The target was an antibiotic biosynthesis monooxygenase from a Deltaproteobacteria bacterium, or possibly one domain of it. The site was a mostly helical surface with adjoining loop and strand residues, and the binder was a nanobody (VHH).

Target sequence: MIRVIIERKVASAMELAFHQATKRARIGAIAMDGYLGGETLRDVENHHHYIIISTWKSLGHWHQWLDSEERQQLDMELLPCLEEPESFTVTELV

Starting binder sequence: EVQLVESGGGLVQPGGSLRLSCAASGSLFGVVQVAWYRQAPGKGRELVAGILSDGRTVYADSVKGRFTISRDNAKNTLYLQMNSLRPEDTAVYYCAFVFEDVDTYSGYAYWGQGTLVTVSS

This is the structural model for those sequences.
Amino acid sequence: MIRVIIERKVASAMELAFHQATKRARIGAIAMDGYLGGETLRDVENHHHYIIISTWKSLGHWHQWLDSEERQQLDMELLPCLEEPESFTVTELV
Amino acid sequence: EVQLVESGGGLVQPGGSLRLSCAASGSLFGVVQVAWYRQAPGKGRELVAGILSDGRTVYADSVKGRFTISRDNAKNTLYLQMNSLRPEDTAVYYCAFVFEDVDTYSGYAYWGQGTLVTVSS
């Protein structure tokens, strides 16, 4: 089991587009083999800073999601919404 | 570094057609996706059409069946054929060439300056 910590800085004019795209992508991720859950969190001191925790059975399942048509479409939809490239931190329980 | 120049915009009546071009110059090594975006007055920039890393195409629901994205690799040019244009298609259209940072799996992009499409009777 792995948890991917995703950080996104959302442009102020693009919050609606950001939420619409991520909602659609979550529907796609839920349908993927190995998806275990997700949470979307917003930094209380910076409302443009979002943290997503995405949980998967394995690193292989996460990579299959990244290569999917749905995830690639999300990347293209997010591009104008983000102030900088998103970041990933892939973690495991210790 | 990559520079992108869009062309082909203009004024057209509803039901008309336009073909947009995006000429890329510079090194395209590492390009993984190419796409057209649009920004209507008072709205955010949205994806119109894209070519995925494996060559498959995606389209916004509002343009499916009317718009066709294509590329000419010999000319380093991305195209958008727009048919059956509607007033709602009025926007500045931007092309983007997306590169992948292999260390972070995050993409970054170069953008053109945009070309205006106006659909009005």
């Amino acid at each position: 089991m792995i948890r991917v910590i995703i950080e996104r800085k959302v442009a102020s004019a693009m919050e609606l587009a950001f939420h619409q795209a991520t909602k659609r992508a979550r529907i796609g991720a839920i349908a993927m083999d190995g998806y275990l859950g997700g949470e979307t969190l917003r930094d209380v001191e910076n409302h443009h800073h979002y943290i997503i925790i995405s949980t998967w059975k394995s690193l292989g399942h996460w990579h299959q999601w990244l290569d999917s048509e749905e995830r690639q479409q999300l990347d293209m939809e997010l591009l104008p919404c983000l102030e900088e490239p998103e970041s990933f931190t892939v973690t495991e329980l210790v | 570094e990559v520079q992108l120049v869009e062309s082909g915009g203009g004024l057209v009546q509803p039901g008309g057609s336009l073909r947009l071009s995006c000429a890329a110059s510079g090194s395209l090594f590492g390009v993984v996706q190419v796409a057209w975006y649009r920004q209507a007055p008072g709205k955010g920039r949205e994806l119109v059409a894209g070519i995925l890393s494996d060559g498959r195409t995606v389209y916004a629901d509002s343009v499916k069946g009317r718009f066709t994205i294509s590329r000419d690799n010999a000319k380093n040019t991305l195209y958008l054929q727009m048919n059956s244009l509607r007033p709602e298609d009025t926007a500045v259209y931007y092309c983007a060439f997306v590169f992948e940072d292999v260390d972070t799996y995050s993409g970054y992009a170069y953008w053109g300056q945009g070309t205006l499409v106006t659909v009005s009777s």

Numbering ran sequentially along each chain rather than by an antibody scheme. The helical part of the site lay between target H63 and P80, beside M14, P85 and E86 in loops and S87 and F88 in a strand. All structures and outcomes were computed, and none was checked by experiment. Each mutant was built on and compared with the best design so far, termed the reference.

G107R, in CDR3, was likely a large improvement. The starting binder could not be placed on the target with confidence, whereas in the mutant R107 lay against target D75 and formed a salt bridge with it. A long, positively charged side chain may have anchored the loop to this acidic helix residue, and removing glycine may also have reduced the loop's flexibility. The mutant became the reference.

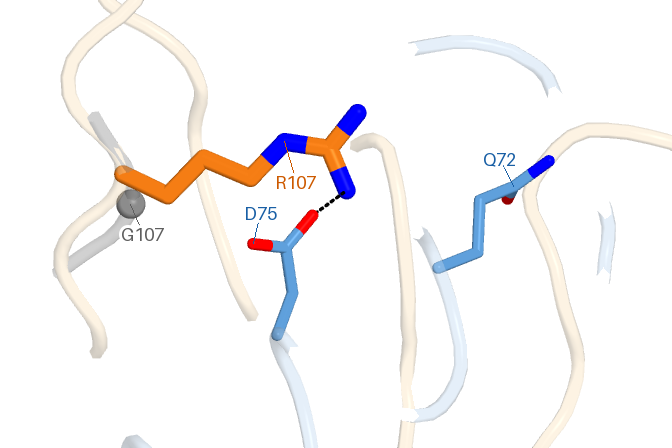
G107R is shown near target Q72 and D75, with the old residue in gray, the new side chain in orange and target residues in blue. Dashes in these pictures mark polar contacts in a single prediction; the text follows the consensus of the predictions, so the two can differ.

F29E and V32I in CDR1, with E100R in CDR3, gave a probable improvement. Neither CDR1 position touched the target consistently, before or after. Binder E100 had also lacked a stable partner, but R100 formed a salt bridge with target D67. Binder R107 gained a hydrogen bond to the backbone of target L66, while binder Q33 lost one to the backbone of target Q72. The charge reversal plausibly suited this acidic surface, although its contribution was not isolated. All three replacements were carried forward.

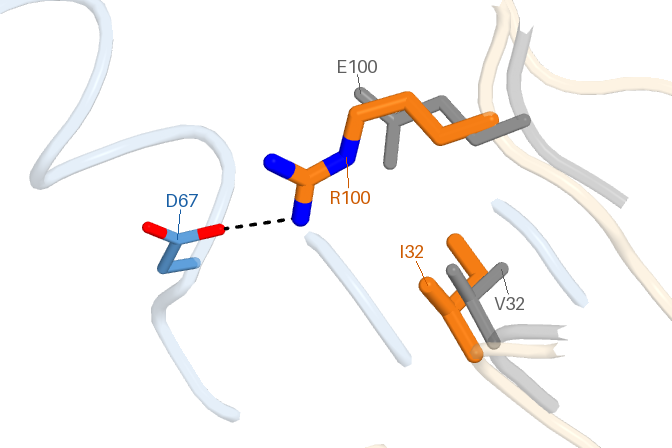
E100R and V32I are shown with target D67.

In comparison to the reference, the binder carrying V34W in CDR1 showed little change in predicted affinity. Valine and tryptophan both only grazed target M76, so the much larger ring added no evident packing. The replacement was not retained.

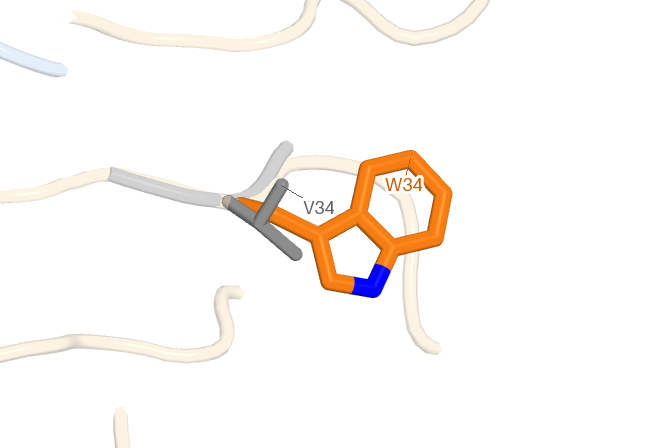
V34W is shown, with no target residue close enough to be drawn.

For predicted binding, R107W was detrimental. Arginine had supplied the salt bridge to target D75 and the hydrogen bond to the L66 backbone. Tryptophan instead hydrogen bonded to target D75 and E86 and rested against D75, L79, L82 and E86. Binder Q33 gained packing with target Q72, while binder Y105 lost it with target F88. The broader contact apparently did not make up for arginine's charge and backbone bond, and R107 was kept.

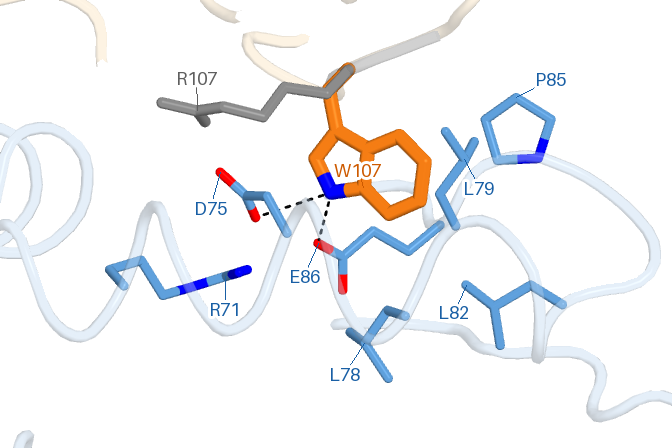
R107W is shown among target residues including D75, L79, L82 and E86.

When L52F, S53T and R56M were introduced into CDR2, binding was predicted to weaken greatly. Binder L52 had fitted against target E69, Q72 and M76, whereas F52 met Q73 and M76. T53 preserved serine's hydrogen bonds to target Q72. M56 still touched target E69 but could not form arginine's salt bridge, and binder D54 now lay close to that same negative charge. Binder Y105 also lost its packing with target F88. Altered packing and charge repulsion may both have contributed, but no single replacement could be blamed. None was kept.

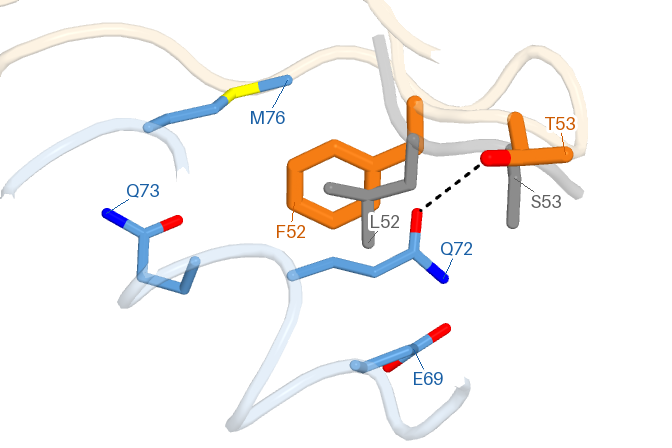
L52F and S53T are shown with target E69, Q72, Q73 and M76.

Y105V, in CDR3, was likely a wash. The tyrosine had lain across target H63, L66 and F88, while valine only brushed F88. The salt bridge from binder R100 to target D67 and the hydrogen bond from binder R107 to target L66 also disappeared. The contacts did not explain why these losses cost so little, but the aromatic ring appeared dispensable. The reference was unchanged.

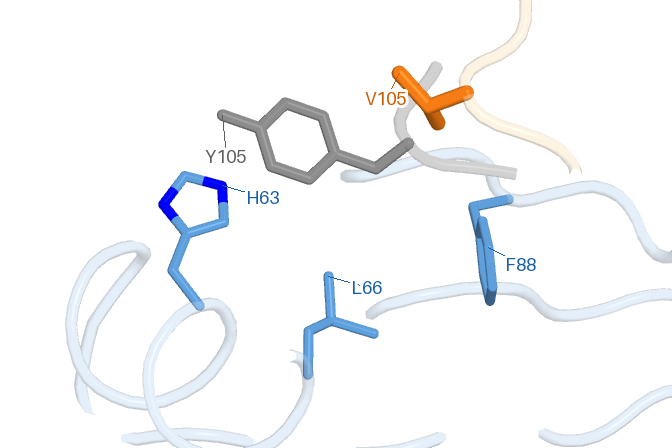
Y105V is shown with target H63, L66 and F88.

V34P with R56Q amounted to a probable wash. Proline removed the marginal contact between binder position 34 and target M76. Q56 made a hydrogen bond to target E69 in place of arginine's packing and salt bridge, suggesting that a neutral polar partner could serve this glutamate. Binder Q33 gained packing with target Q72, and binder L52 lost it with target M76. Neither replacement was retained.

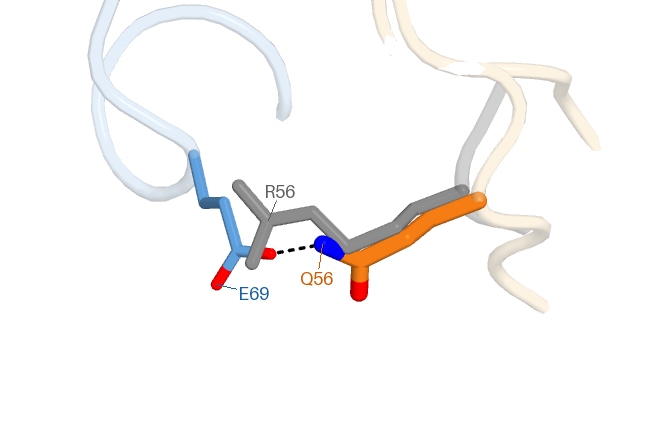
R56Q is shown with target E69.

Relative to the reference, the binder carrying A109V in CDR3 showed a loss of predicted affinity. Both side chains sat against target L79, but other parts of the loop lost their hold. Binder Y105 no longer packed against target F88, and binder S106 and R107 lost their hydrogen bonds to the backbones of target E86 and L66, respectively. The branched valine may have shifted CDR3 from a position that alanine allowed. A109 was kept.

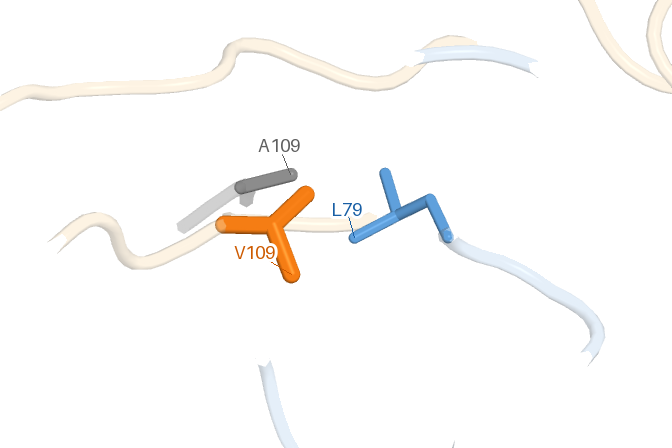
A109V is shown with target L79.

For modelled binding, S106H in CDR3 was neutral. Serine had hydrogen bonded to the backbone of target E86. Histidine bonded to the backbone of target F88 instead and lay along S87 and F88. One backbone attachment seemed to substitute for the other, with no clear benefit from the added packing, and S106 remained.

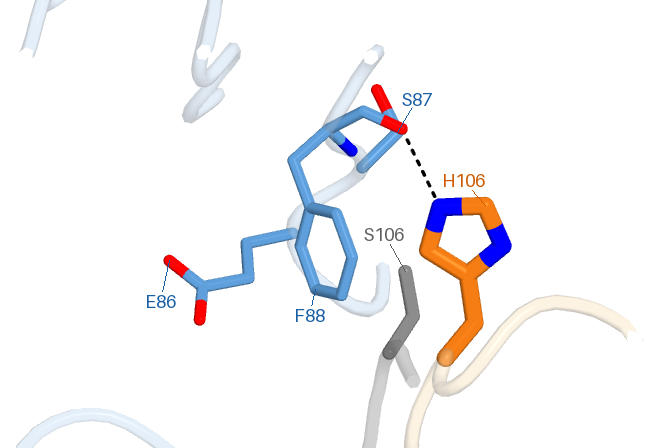
S106H is shown with target E86, S87 and F88.

With S53F and V58I introduced into CDR2 and Y108F into CDR3, binding was expected to stay about the same. F53 kept the hydrogen bond from its backbone to target Q72 but lost the one made by the serine side chain. I58 packed against target Q73 and M76, which valine had only skimmed, and either ring at binder position 108 made slight contact with target P85. A packing gain may have offset a polar loss, or each may have mattered little. The mutant was set aside.

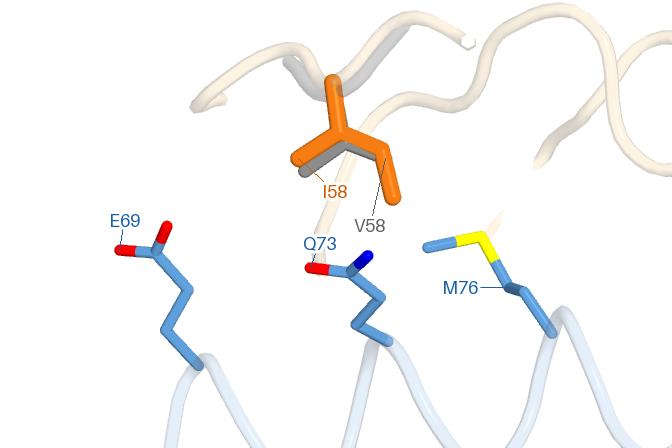
V58I is shown with target E69, Q73 and M76.

The combination of S53R, V98P and Y105V was likely a setback. R53 gave up serine's side-chain hydrogen bond to target Q72 but kept the backbone one and packed against that residue. It also formed a salt bridge with target D67 and a hydrogen bond to the L66 backbone. In CDR3, P98 scarcely reached target L79, like valine before it, and V105 retained only target F88 among tyrosine's partners. Binder R45, L52 and R100 lost their interactions with target P80, M76 and D67, respectively. Since Y105V alone had been neutral, the cost probably arose from the other replacements or their combination, perhaps through proline constraining the base of CDR3. None was carried forward.

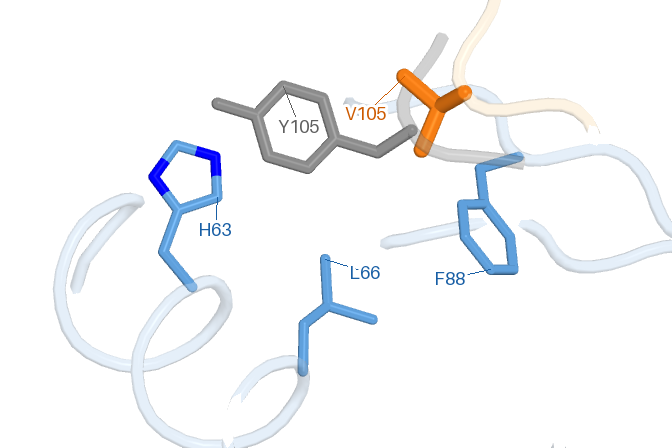
Y105V is shown in this mutant beside target H63, L66 and F88.

Y105D with A109K produced a large probable impairment. D105 exchanged tyrosine's packing for a hydrogen bond to target H63. K109 still contacted target L79, but binder S106 lost its bond to the target E86 backbone, as it had with A109V. Binder Q33 moved its hydrogen bond from target Q72 to D75 while gaining packing with Q72, and binder V58 gained packing with target M76. The resemblance to A109V suggested that bulk at binder position 109 was poorly tolerated, although this pair alone could not establish it. The reference stood.

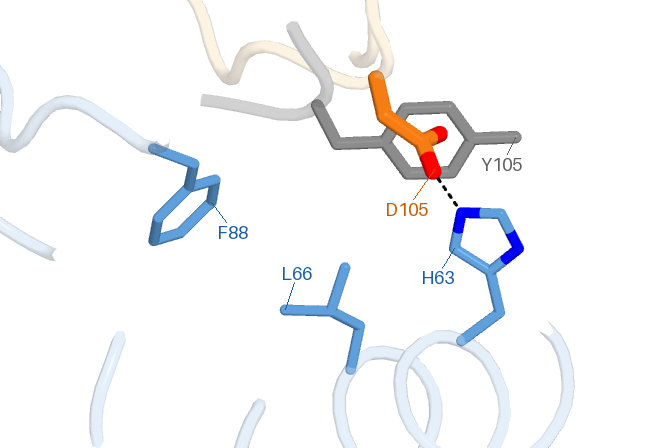
Y105D is shown with target H63, L66 and F88.

Compared with the reference, the binder carrying V98I showed a gain in predicted affinity. Valine had only just reached target L79, whereas isoleucine, longer by one carbon, packed against it. The extension probably filled space beside this hydrophobic helix residue while preserving valine's branched shape. This mutant became the reference.

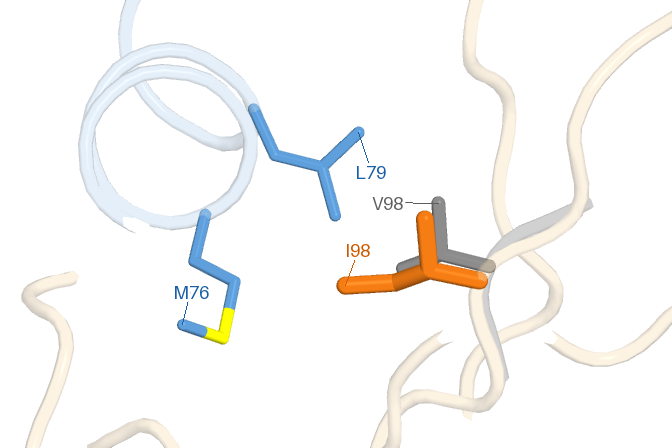
V98I is shown with target M76 and L79.

For computed binding, Q33R in CDR1 was neutral. Arginine kept glutamine's hydrogen bond to target Q72 and its packing with Q72 and M76, and added packing and a salt bridge with D75. Binder I98 also gained contact with target M76. However, binder R100 lost its salt bridge to target D67, and binder Y105 and A109 lost packing with target H63 and L79, respectively. The gains and losses may have cancelled, and Q33 was kept.

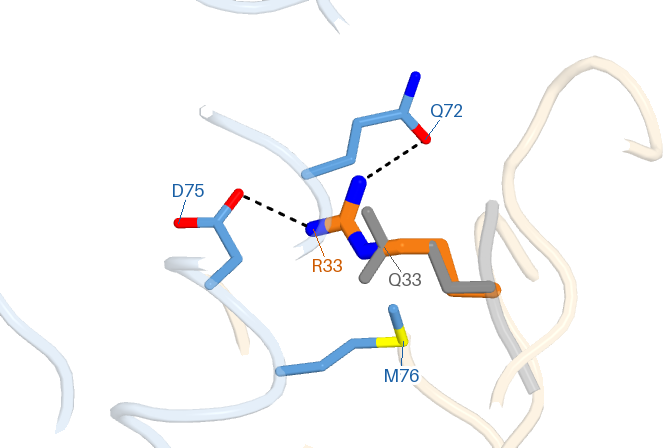
Q33R is shown with target Q72, D75 and M76.

When D54Y in CDR2 and Y105D in CDR3 were introduced, binding was predicted to improve. Neither residue at binder position 54 made a lasting target contact. D105 hydrogen bonded to target H63, where tyrosine had packed, and this time stayed against L66 and F88. Binder I98 gained packing with target M76, binder Q33 switched its hydrogen bond from target Q72 to D75, and binder R100 lost its salt bridge to target D67. The bond to histidine may have helped, as may removing a negative charge from CDR2, which faced target E69, but the effects were not separated. Both replacements were carried forward. The tolerance of D105 here also pointed to A109K as the likelier source of the earlier loss.

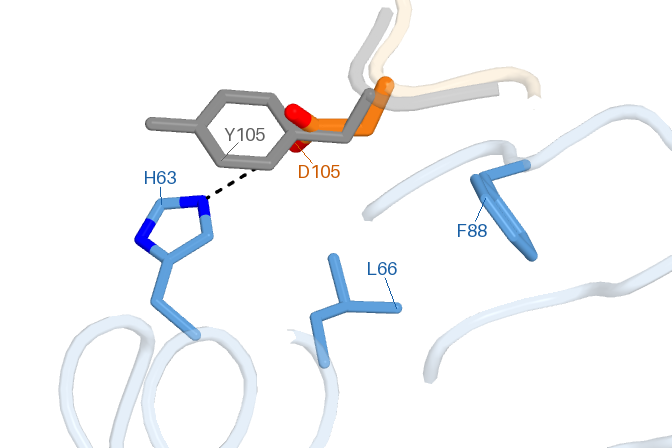
Y105D is shown in this mutant beside target H63, L66 and F88.

R56S was likely a wash. Serine replaced arginine's packing and salt bridge with a hydrogen bond to target E69, much as glutamine had. A positive charge at this CDR2 position therefore seemed unnecessary, at least while a polar contact remained. The reference kept R56.

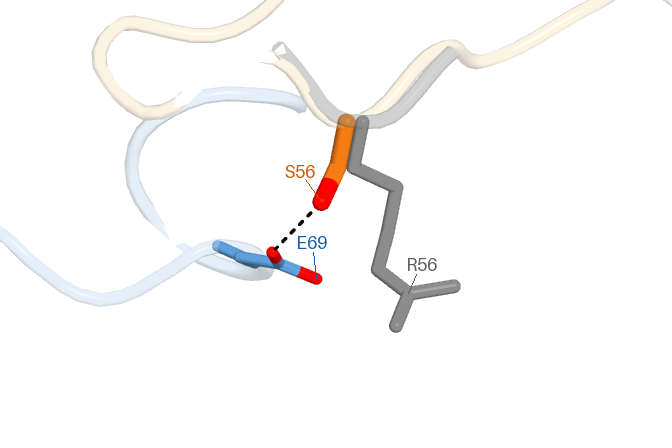
R56S is shown with target E69.

V31I, in CDR1, probably made no difference to binding. Neither side chain engaged the target consistently. Unlike the same replacement at binder position 98, it apparently offered the added carbon no target surface to meet, and it was not retained.

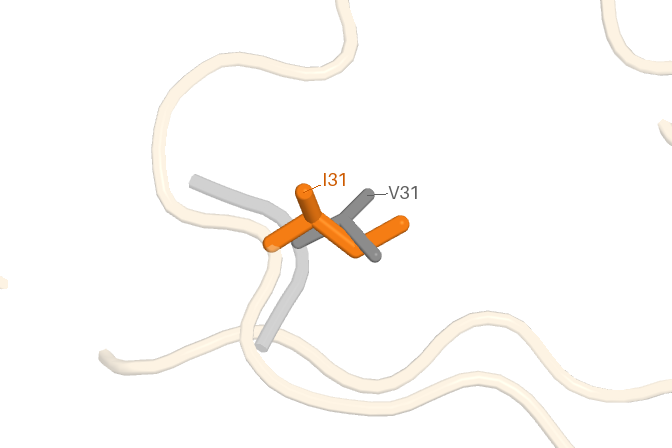
V31I is shown, with no target residue near enough to be drawn.

The best design overall carried F29E, V32I, D54Y, V98I, E100R, Y105D and G107R. Its predicted binding was far better than that of the starting binder, and its interface was modelled with confidence.

Final binder sequence: EVQLVESGGGLVQPGGSLRLSCAASGSLEGVIQVAWYRQAPGKGRELVAGILSYGRTVYADSVKGRFTISRDNAKNTLYLQMNSLRPEDTAVYYCAFIFRDVDTDSRYAYWGQGTLVTVSS

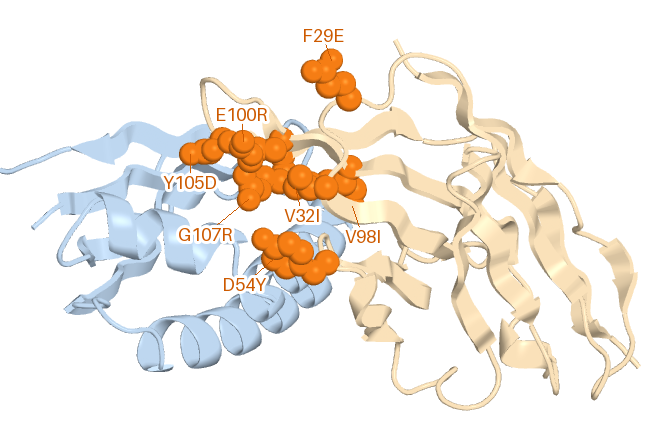
The whole final complex is shown with the target in pale blue, the binder in pale orange and the side chains that differ from the start as orange spheres.

Taken together, the predictions favored a binder that paired a positive charge with target D75 and covered the hydrophobic patch at target M76, L79 and P80. Arginine at binder position 107 was the clearest preference, outperforming both glycine and tryptophan. Against target L79, the preferred residues were isoleucine at binder position 98 and a small alanine at 109. Binder framework residues Y37, R45, L47 and W111 completed the cover of this patch, although none was varied.

Along the polar part of the helix, the favored design used binder L52 for packing, S53 for hydrogen bonds to target Q72, and Q33 for a hydrogen bond to target D75. Binder position 56 accepted arginine, glutamine or serine as a partner for target E69. In CDR3, position 106 accepted serine or histidine for bonding to the target backbone. Position 105 did not need a ring, and aspartate facing target H63 was favored there when accompanied by D54Y.

The predictions argued against giving up binder R107 or enlarging A109, and against the combinations of L52F, S53T and R56M or of S53R, V98P and Y105V. Extra bulk at binder positions 31 and 34 brought no predicted benefit, and a new contact was no assurance of improvement when existing ones were lost elsewhere.